How do you grip a surface that mixes greasy side chains, charges and backbone polar groups? Nonpolar patches favor a close fit, while polar groups need partners to replace the water they give up. That is the problem posed by this stretch of strands and loops on a pyridine nucleotide-disulphide oxidoreductase dimerisation domain-containing protein from Acidiphilium acidophilum.

Target sequence: MNFHGVPYTVFTEPEIAWVGIDQPAALAAGLPAATTRYDYLTDSRAQIYGETDGFIKLVFDTSNGVLLGAQIAGLDAAQVIAPLALAVHAGTTATTLTEMVFPHPMITEGINKAARQFRP

The starting design is a helical minibinder of 94 residues: GLSPRERRQLRALPRLRVQVQKDGARVDPEITARRAFRIAAGEDEIAIRYLEFMIAGLRAWPLDELSRRTQRVIRENIAWTQGVLAAVRRLAAQ

Co-folded model of the target and the binder:
């Protein structure tokens, strides 16, 4: 059974959620990897709620742009991880995440903004 | 198509995940382990691997980037999940 796309949550304050692998684990497995980061401080939805302590961190395979994992700490992390779990499961690339249109203002648009930082 | 075993594993995994998240570190790990073992219904390896991946994921967080409260919660959840895993392994060995 493949656990690659299975998300995890811990309901702390703020919430944390994750899926896939981090950069050190990818490198240990022989995959070239880079991270990108979106801070809730700059997020319109987090600002509206006054809950700006948090971030979205994405891990990409630099050879093909595939999303390998994500870590989220902040408002609604457990909900925001869901599209990332699908993306990891499907082998989605930074290109696809950059091309998608996410609703505004929602924290999930941070996925798009974090993906735009990816430079292979 | 999926084998009958793969279908059982796919049905068990979401229920296992919900049970572990629902219980959390406030529940005696022996209790959660028995619940997880029952959900796995003979697919013990799916429960063991889920708990192993949860521990690995918790350990992957960059603690120095998190508040002290969040760091404590992560450490508590690692210890709790290790307790659940140990108990599931004992049940599977019987």
């Amino acid at each position: 059974m493949n656990f690659h796309g299975v998300p995890y949550t811990v309901f702390t304050e703020p919430e944390i959620a994750w899926v896939g692998i981090d950069q050190p684990a990818a490198l240990a497995a022989g995959l070239p990897a880079a991270t990108t980061r979106y801070d809730y401080l700059t997020d319109s939805r987090a600002q509206i709620y006054g809950e700006t302590d948090g971030f979205i961190k994405l891990v990409f395979d630099t050879s093909n742009g595939v999303l390998l994992g994500a870590q989220i700490a902040g408002l609604d992390a457990a909900q925001v991880i869901a599209p990332l779990a699908l993306a990891v499961h499907a082998g989605t690339t930074a290109t696809t995440l950059t091309e998608m249109v996410f609703p505004h203002p929602m924290i999930t648009e941070g996925i798009n903004k974090a993906a735009r930082q990816f430079r292979p | 198509g999926l084998s009958p075993r793969e279908r059982r594993q796919l049905r068990a995994l979401p229920r296992l995940r919900v049970q572990v998240q629902k219980d959390g570190a406030r529940v005696d790990p022996e209790i959660t382990a028995r619940r997880a073992f029952r959900i796995a219904a003979g697919e013990d390896e799916i429960a063991i691997r889920y708990l192993e991946f949860m521990i690995a994921g918790l350990r992957a967080w960059p603690l120095d980037e998190l508040s002290r409260r969040t760091q404590r919660v992560i450490r508590e959840n690692i210890a709790w999940t290790q307790g659940v895993l140990a108990a599931v392994r004992r049940l599977a060995a019987q």

Every structure and binding verdict here comes from computation, not experiment. In each round, a script makes replacements in the template, the best binder so far, and the variant is compared with that template.

Problem: Going by the prediction, would I regret ordering leucine 10 to threonine?

Solution: Not really; predicted binding is about the same, so the template stays. This first-helix position loses its hold on target Met1. Elsewhere, binder Arg17 gains contact with target Pro7, while binder Ile46 leaves target Phe3.

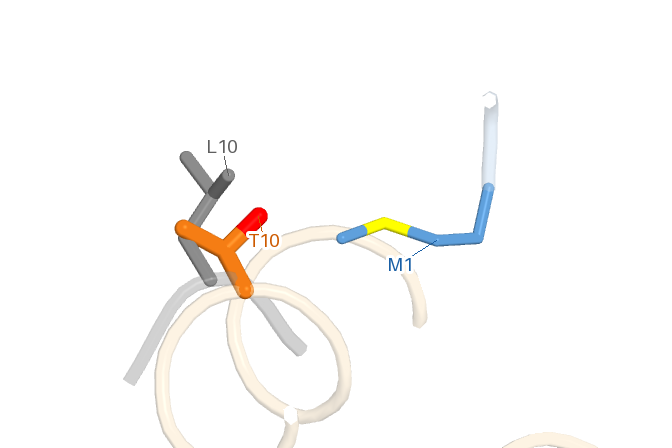
Leucine 10 to threonine is shown beside target Met1, with the old side chain gray, the new one orange and target residues blue. These views use one predicted model apiece and draw its polar contacts as dashes; the text counts only contacts that most of the models share.

Problem: Any predicted binding penalty from arginine 49 to lysine?

Solution: None to speak of, and no bonus either. Both long side chains reach from the third helix to lie against target Phe3, so arginine's guanidinium group seems dispensable. The template keeps Arg49.

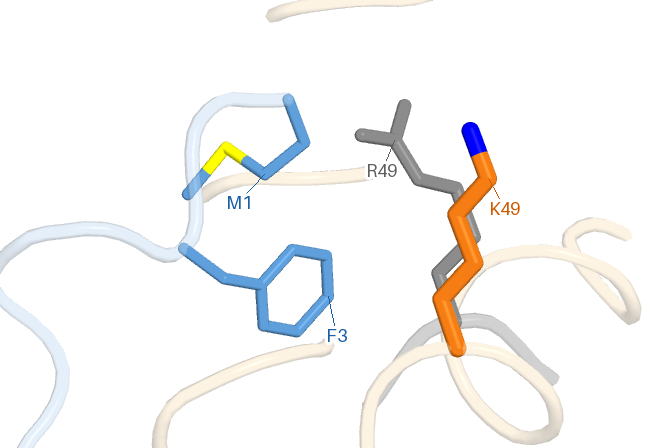
Arginine 49 to lysine appears with target Met1 and Phe3.

Problem: Does glutamate 6 to aspartate raise predicted binding?

Solution: It doesn't; the prediction is flat and the template stands. This first-helix glutamate only grazes target Met1, so the shorter aspartate, with no lasting contact, probably has little to lose.

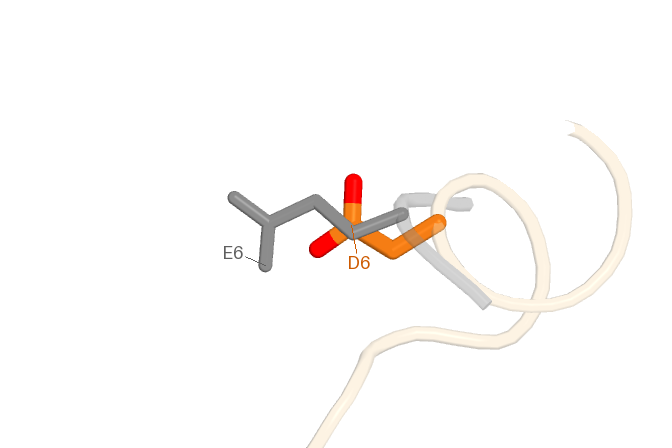
Glutamate 6 to aspartate is shown with no target residue close enough to draw.

Problem: Judge the glycine 57 to arginine variant: does predicted binding drop?

Solution: Yes, it drops, and the replacement is discarded. Gly57, in the third helix, just brushes target Trp18. With arginine the complex cannot be modelled reliably, which suggests too little room for a long, charged side chain.

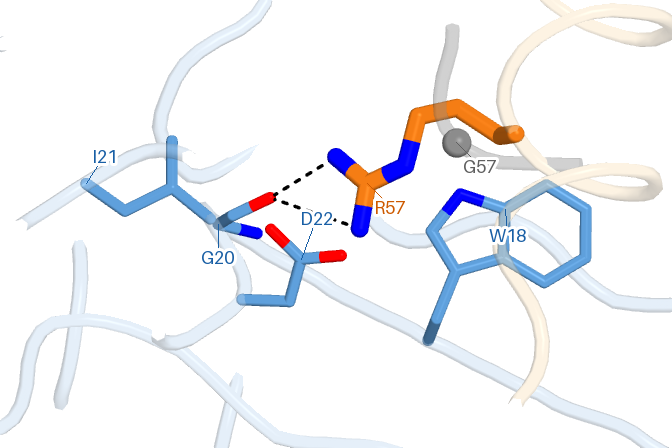
Glycine 57 to arginine is drawn with target Trp18, Gly20, Ile21 and Asp22.

Problem: Is glutamine 21 to glutamate an order I'd expect to regret?

Solution: No, it improves predicted binding and enters the template. The first-helix glutamine already hydrogen-bonds to target Thr9. Glutamate bonds to both its side chain and backbone and rests against target Tyr8 and Thr9, while binder Arg17 picks up target Pro7. A carboxylate has two accepting oxygens, which may suit this strand's donors.

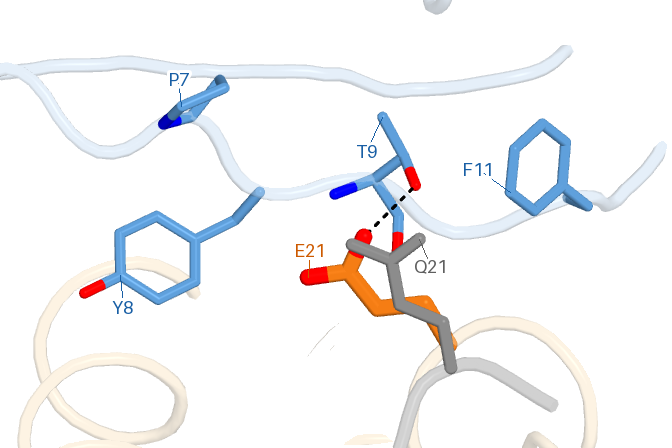
Glutamine 21 to glutamate is shown among target Pro7, Tyr8, Thr9 and Phe11.

Problem: Is there a computed binding penalty for alanine 60 to valine?

Solution: Yes, a large one, so alanine stays. At the end of the third helix, Ala60 nestles against target Asp22 and hydrogen-bonds through its backbone to target Gln71. The valine variant has no trustworthy bound structure, perhaps because its branched side chain crowds that close approach.

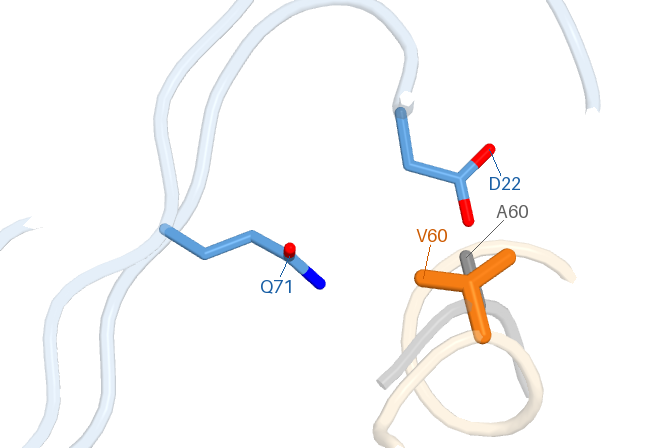
Alanine 60 to valine appears beside target Asp22 and Gln71.

Problem: Would you say leucine 58 to glutamine raises predicted binding?

Solution: It doesn't; it lowers it, and leucine stays. Both residues touch target Trp18 from the third helix, but a polar amide is probably a poorer neighbor for that ring than a hydrocarbon.

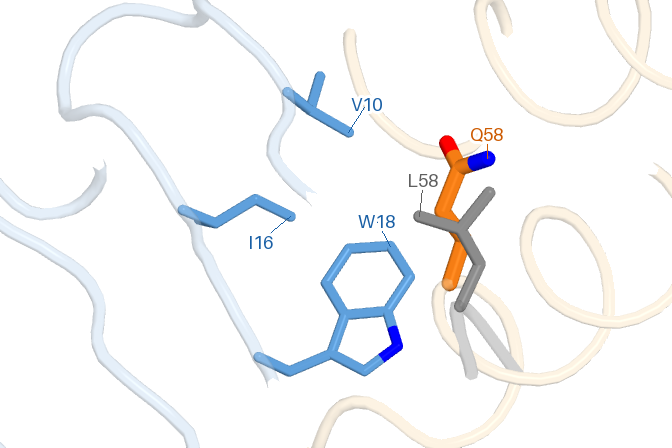
Leucine 58 to glutamine is drawn with target Val10, Ile16 and Trp18.

Problem: Does modelled binding drop in the leucine 10 to valine variant?

Solution: No, it holds steady, leaving the template as it is. Valine keeps the contact with target Met1 that threonine loses. Since all three residues fare alike, that contact seems to matter little.

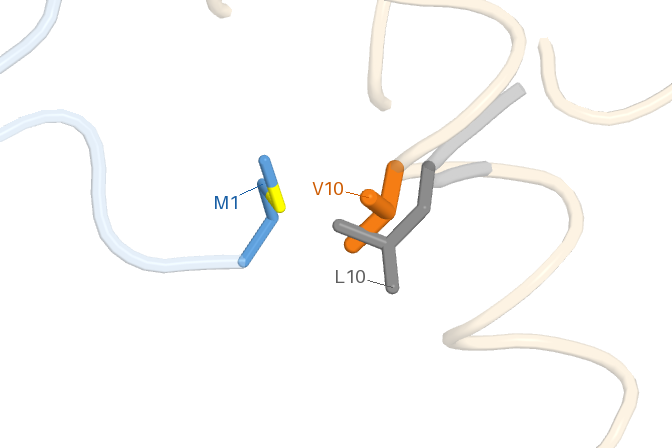
Leucine 10 to valine is shown next to target Met1.

Problem: Would the prediction make me regret alanine 60 to serine?

Solution: Not really; expected binding barely moves, and Ala60 remains. Serine also sits against target Asp22 and hydrogen-bonds to target Gln71. It is apparently small enough to fit where valine does not.

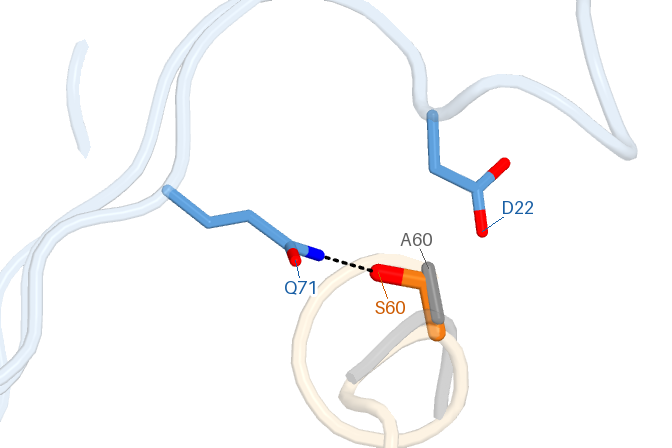
Alanine 60 to serine appears with target Asp22 and Gln71.

Problem: Any predicted penalty from pairing glutamate 21 to isoleucine with isoleucine 46 to alanine?

Solution: Yes, a penalty, and neither is kept. Ile21 trades the hydrogen bonds to target Thr9 for contact with target Phe11, and binder Arg17 leaves target Pro7. In the third helix, Ile46 covers target Met1 and Phe3, whereas alanine scarcely reaches Phe3. Either replacement, or both, could be responsible.

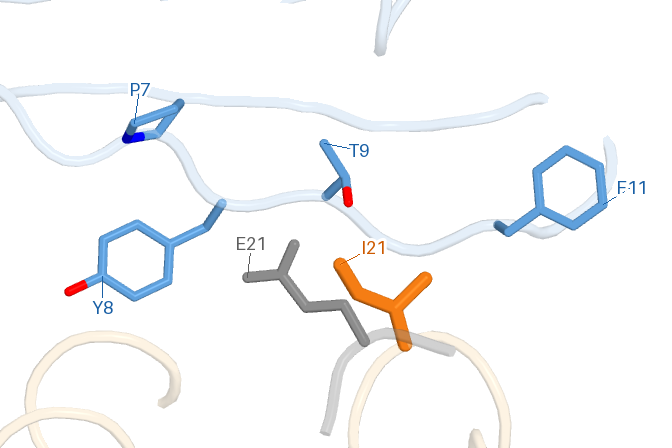
Glutamate 21 to isoleucine is shown with target Pro7, Tyr8, Thr9 and Phe11.

Problem: Is arginine 69 to isoleucine expected to raise binding?

Solution: No, it lowers predicted binding sharply, so Arg69 stays. This fourth-helix arginine lies along target Glu13 and hydrogen-bonds to its backbone. With isoleucine, no dependable binding arrangement emerges, plausibly because it offers that acidic loop neither a side-chain donor nor a positive charge.

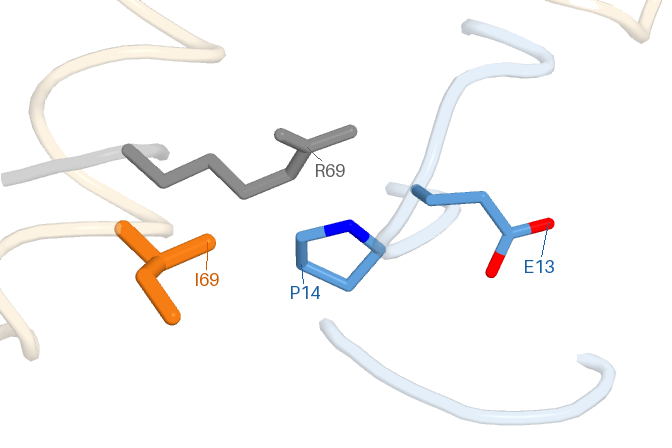
Arginine 69 to isoleucine is drawn beside target Glu13 and Pro14.

Problem: Judge leucine 13 to phenylalanine: does computed binding fall?

Solution: No, it stays level, and the template keeps leucine. From the first helix, the ring retains target Met1 and Phe3 and adds Val6, but binder Arg17 loses target Pro7. The gain and loss may cancel.

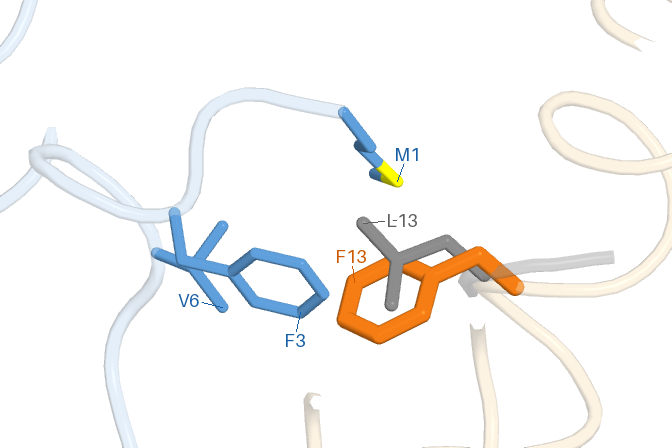
Leucine 13 to phenylalanine appears among target Met1, Phe3 and Val6.

Problem: Should I expect to regret ordering glutamine 9 to histidine?

Solution: Probably; predicted binding gets worse, so Gln9 stays. Histidine settles against target Met1, which the first-helix glutamine only skims, while binder Ile46 loses target Phe3. That same loss comes without a penalty in the first round, so the contacts leave this result unexplained.

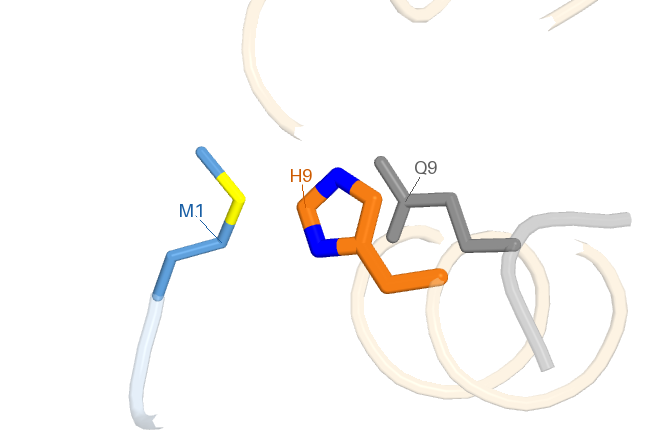
Glutamine 9 to histidine is shown beside target Met1.

Problem: Does phenylalanine 53 to leucine carry a predicted binding penalty?

Solution: None; it's a bonus, and Leu53 joins Glu21 in the template. Both side chains meet target Phe3 and Tyr8 from the third helix, so the contacts don't reveal why. The smaller leucine may fit those rings more comfortably.

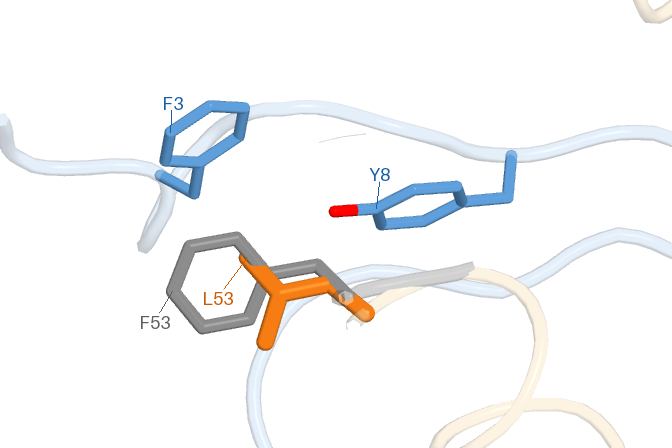
Phenylalanine 53 to leucine is drawn with target Phe3 and Tyr8.

Problem: Does alanine 60 to glycine lift modelled binding?

Solution: It doesn't; the result is flat, and alanine remains. The backbone hydrogen bond to target Gln71 survives without a side chain. Together with serine and valine, this suggests that the position mainly needs to be small.

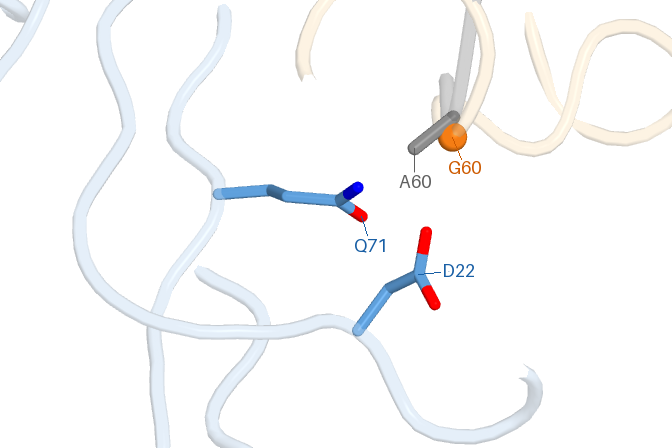
Alanine 60 to glycine appears beside target Asp22 and Gln71.

Problem: Does the tryptophan 61 to leucine variant show a drop in predicted binding?

Solution: Yes, a steep one, so Trp61 stays. From the loop after the third helix, it spans target Ile16, Trp18, Phe55, Gln71, Ile72 and Ala73. Leucine retains only Ile16 and Gln71, apparently too small to fill the space. Binder Pro62 gains target Phe55, but binder Leu13 and Arg17 lose target Phe3 and Pro7, respectively.

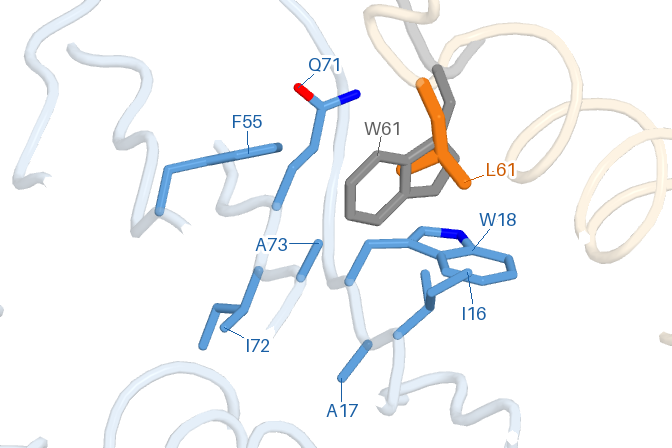
Tryptophan 61 to leucine is shown among target Ile16, Ala17, Trp18, Phe55, Gln71, Ile72 and Ala73.

Problem: On the computed evidence, would I regret glutamate 21 to tryptophan?

Solution: Probably; predicted binding weakens, and Glu21 stays. Like isoleucine, tryptophan touches target Phe11 and gives up the hydrogen bonds to target Thr9. This time the replacement is alone, which strengthens the case that those bonds matter more than bulk.

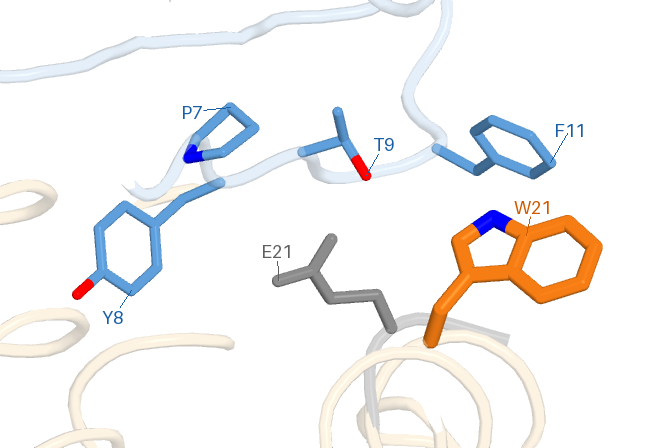
Glutamate 21 to tryptophan is drawn with target Pro7, Tyr8, Thr9 and Phe11.

Problem: Any predicted penalty from combining methionine 54 to arginine with valine 73 to glutamine?

Solution: None; predicted binding gains, and both enter the template. In the third helix, Arg54 keeps methionine's contact with target Tyr8, loses target Trp18 and hydrogen-bonds to the backbone of target Thr9. In the fourth, Gln73 keeps valine's contact with target Thr12 and bonds to the backbone of target Glu13, as binder Thr70 now does too. Binder Glu21 stops touching Tyr8. The added backbone bonds may explain the gain, but neither replacement can claim it alone.

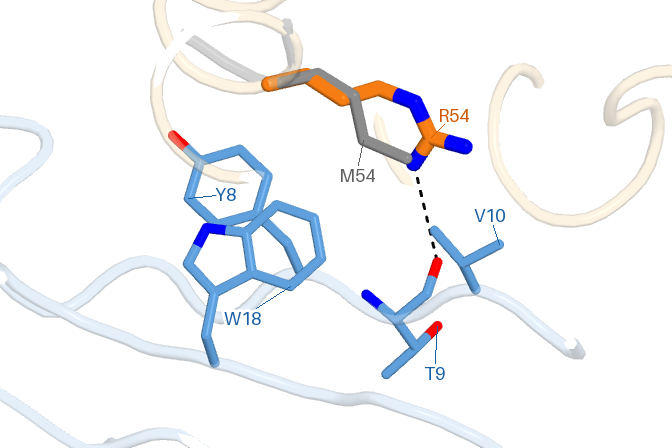
Methionine 54 to arginine appears with target Tyr8, Thr9, Val10 and Trp18.

The best design overall carries Glu21, Leu53, Arg54 and Gln73. Its modelled interface is confident, and it is predicted to bind far better than the start.

Final sequence: GLSPRERRQLRALPRLRVQVEKDGARVDPEITARRAFRIAAGEDEIAIRYLELRIAGLRAWPLDELSRRTQRQIRENIAWTQGVLAAVRRLAAQ

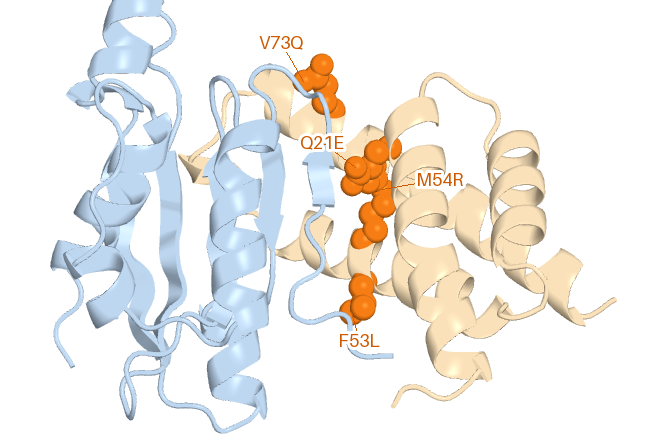
The whole final complex is shown with the target pale blue, the binder pale orange and the side chains that differ from the start as orange spheres.

So what does this target want? The predictions favor a broad aromatic anchor at binder position 61, filling the space around target Ile16, Trp18 and Phe55. They also favor nonpolar Leu58 against target Trp18, and leucine over phenylalanine at 53 against target Phe3 and Tyr8. Binder positions 6, 10, 13 and 49 tolerate the replacements tried.

Around that core, the predictions favor polar partners: binder Glu21 for target Thr9, Arg69 for target Glu13 (a salt bridge in the final model), and Arg54 with Gln73, tested only together, for the backbone of those same target residues. They argue against greasy replacements at binder positions 21 and 69, histidine at 9, and crowding at 57 and 60, where small residues appear to let the binder sit close.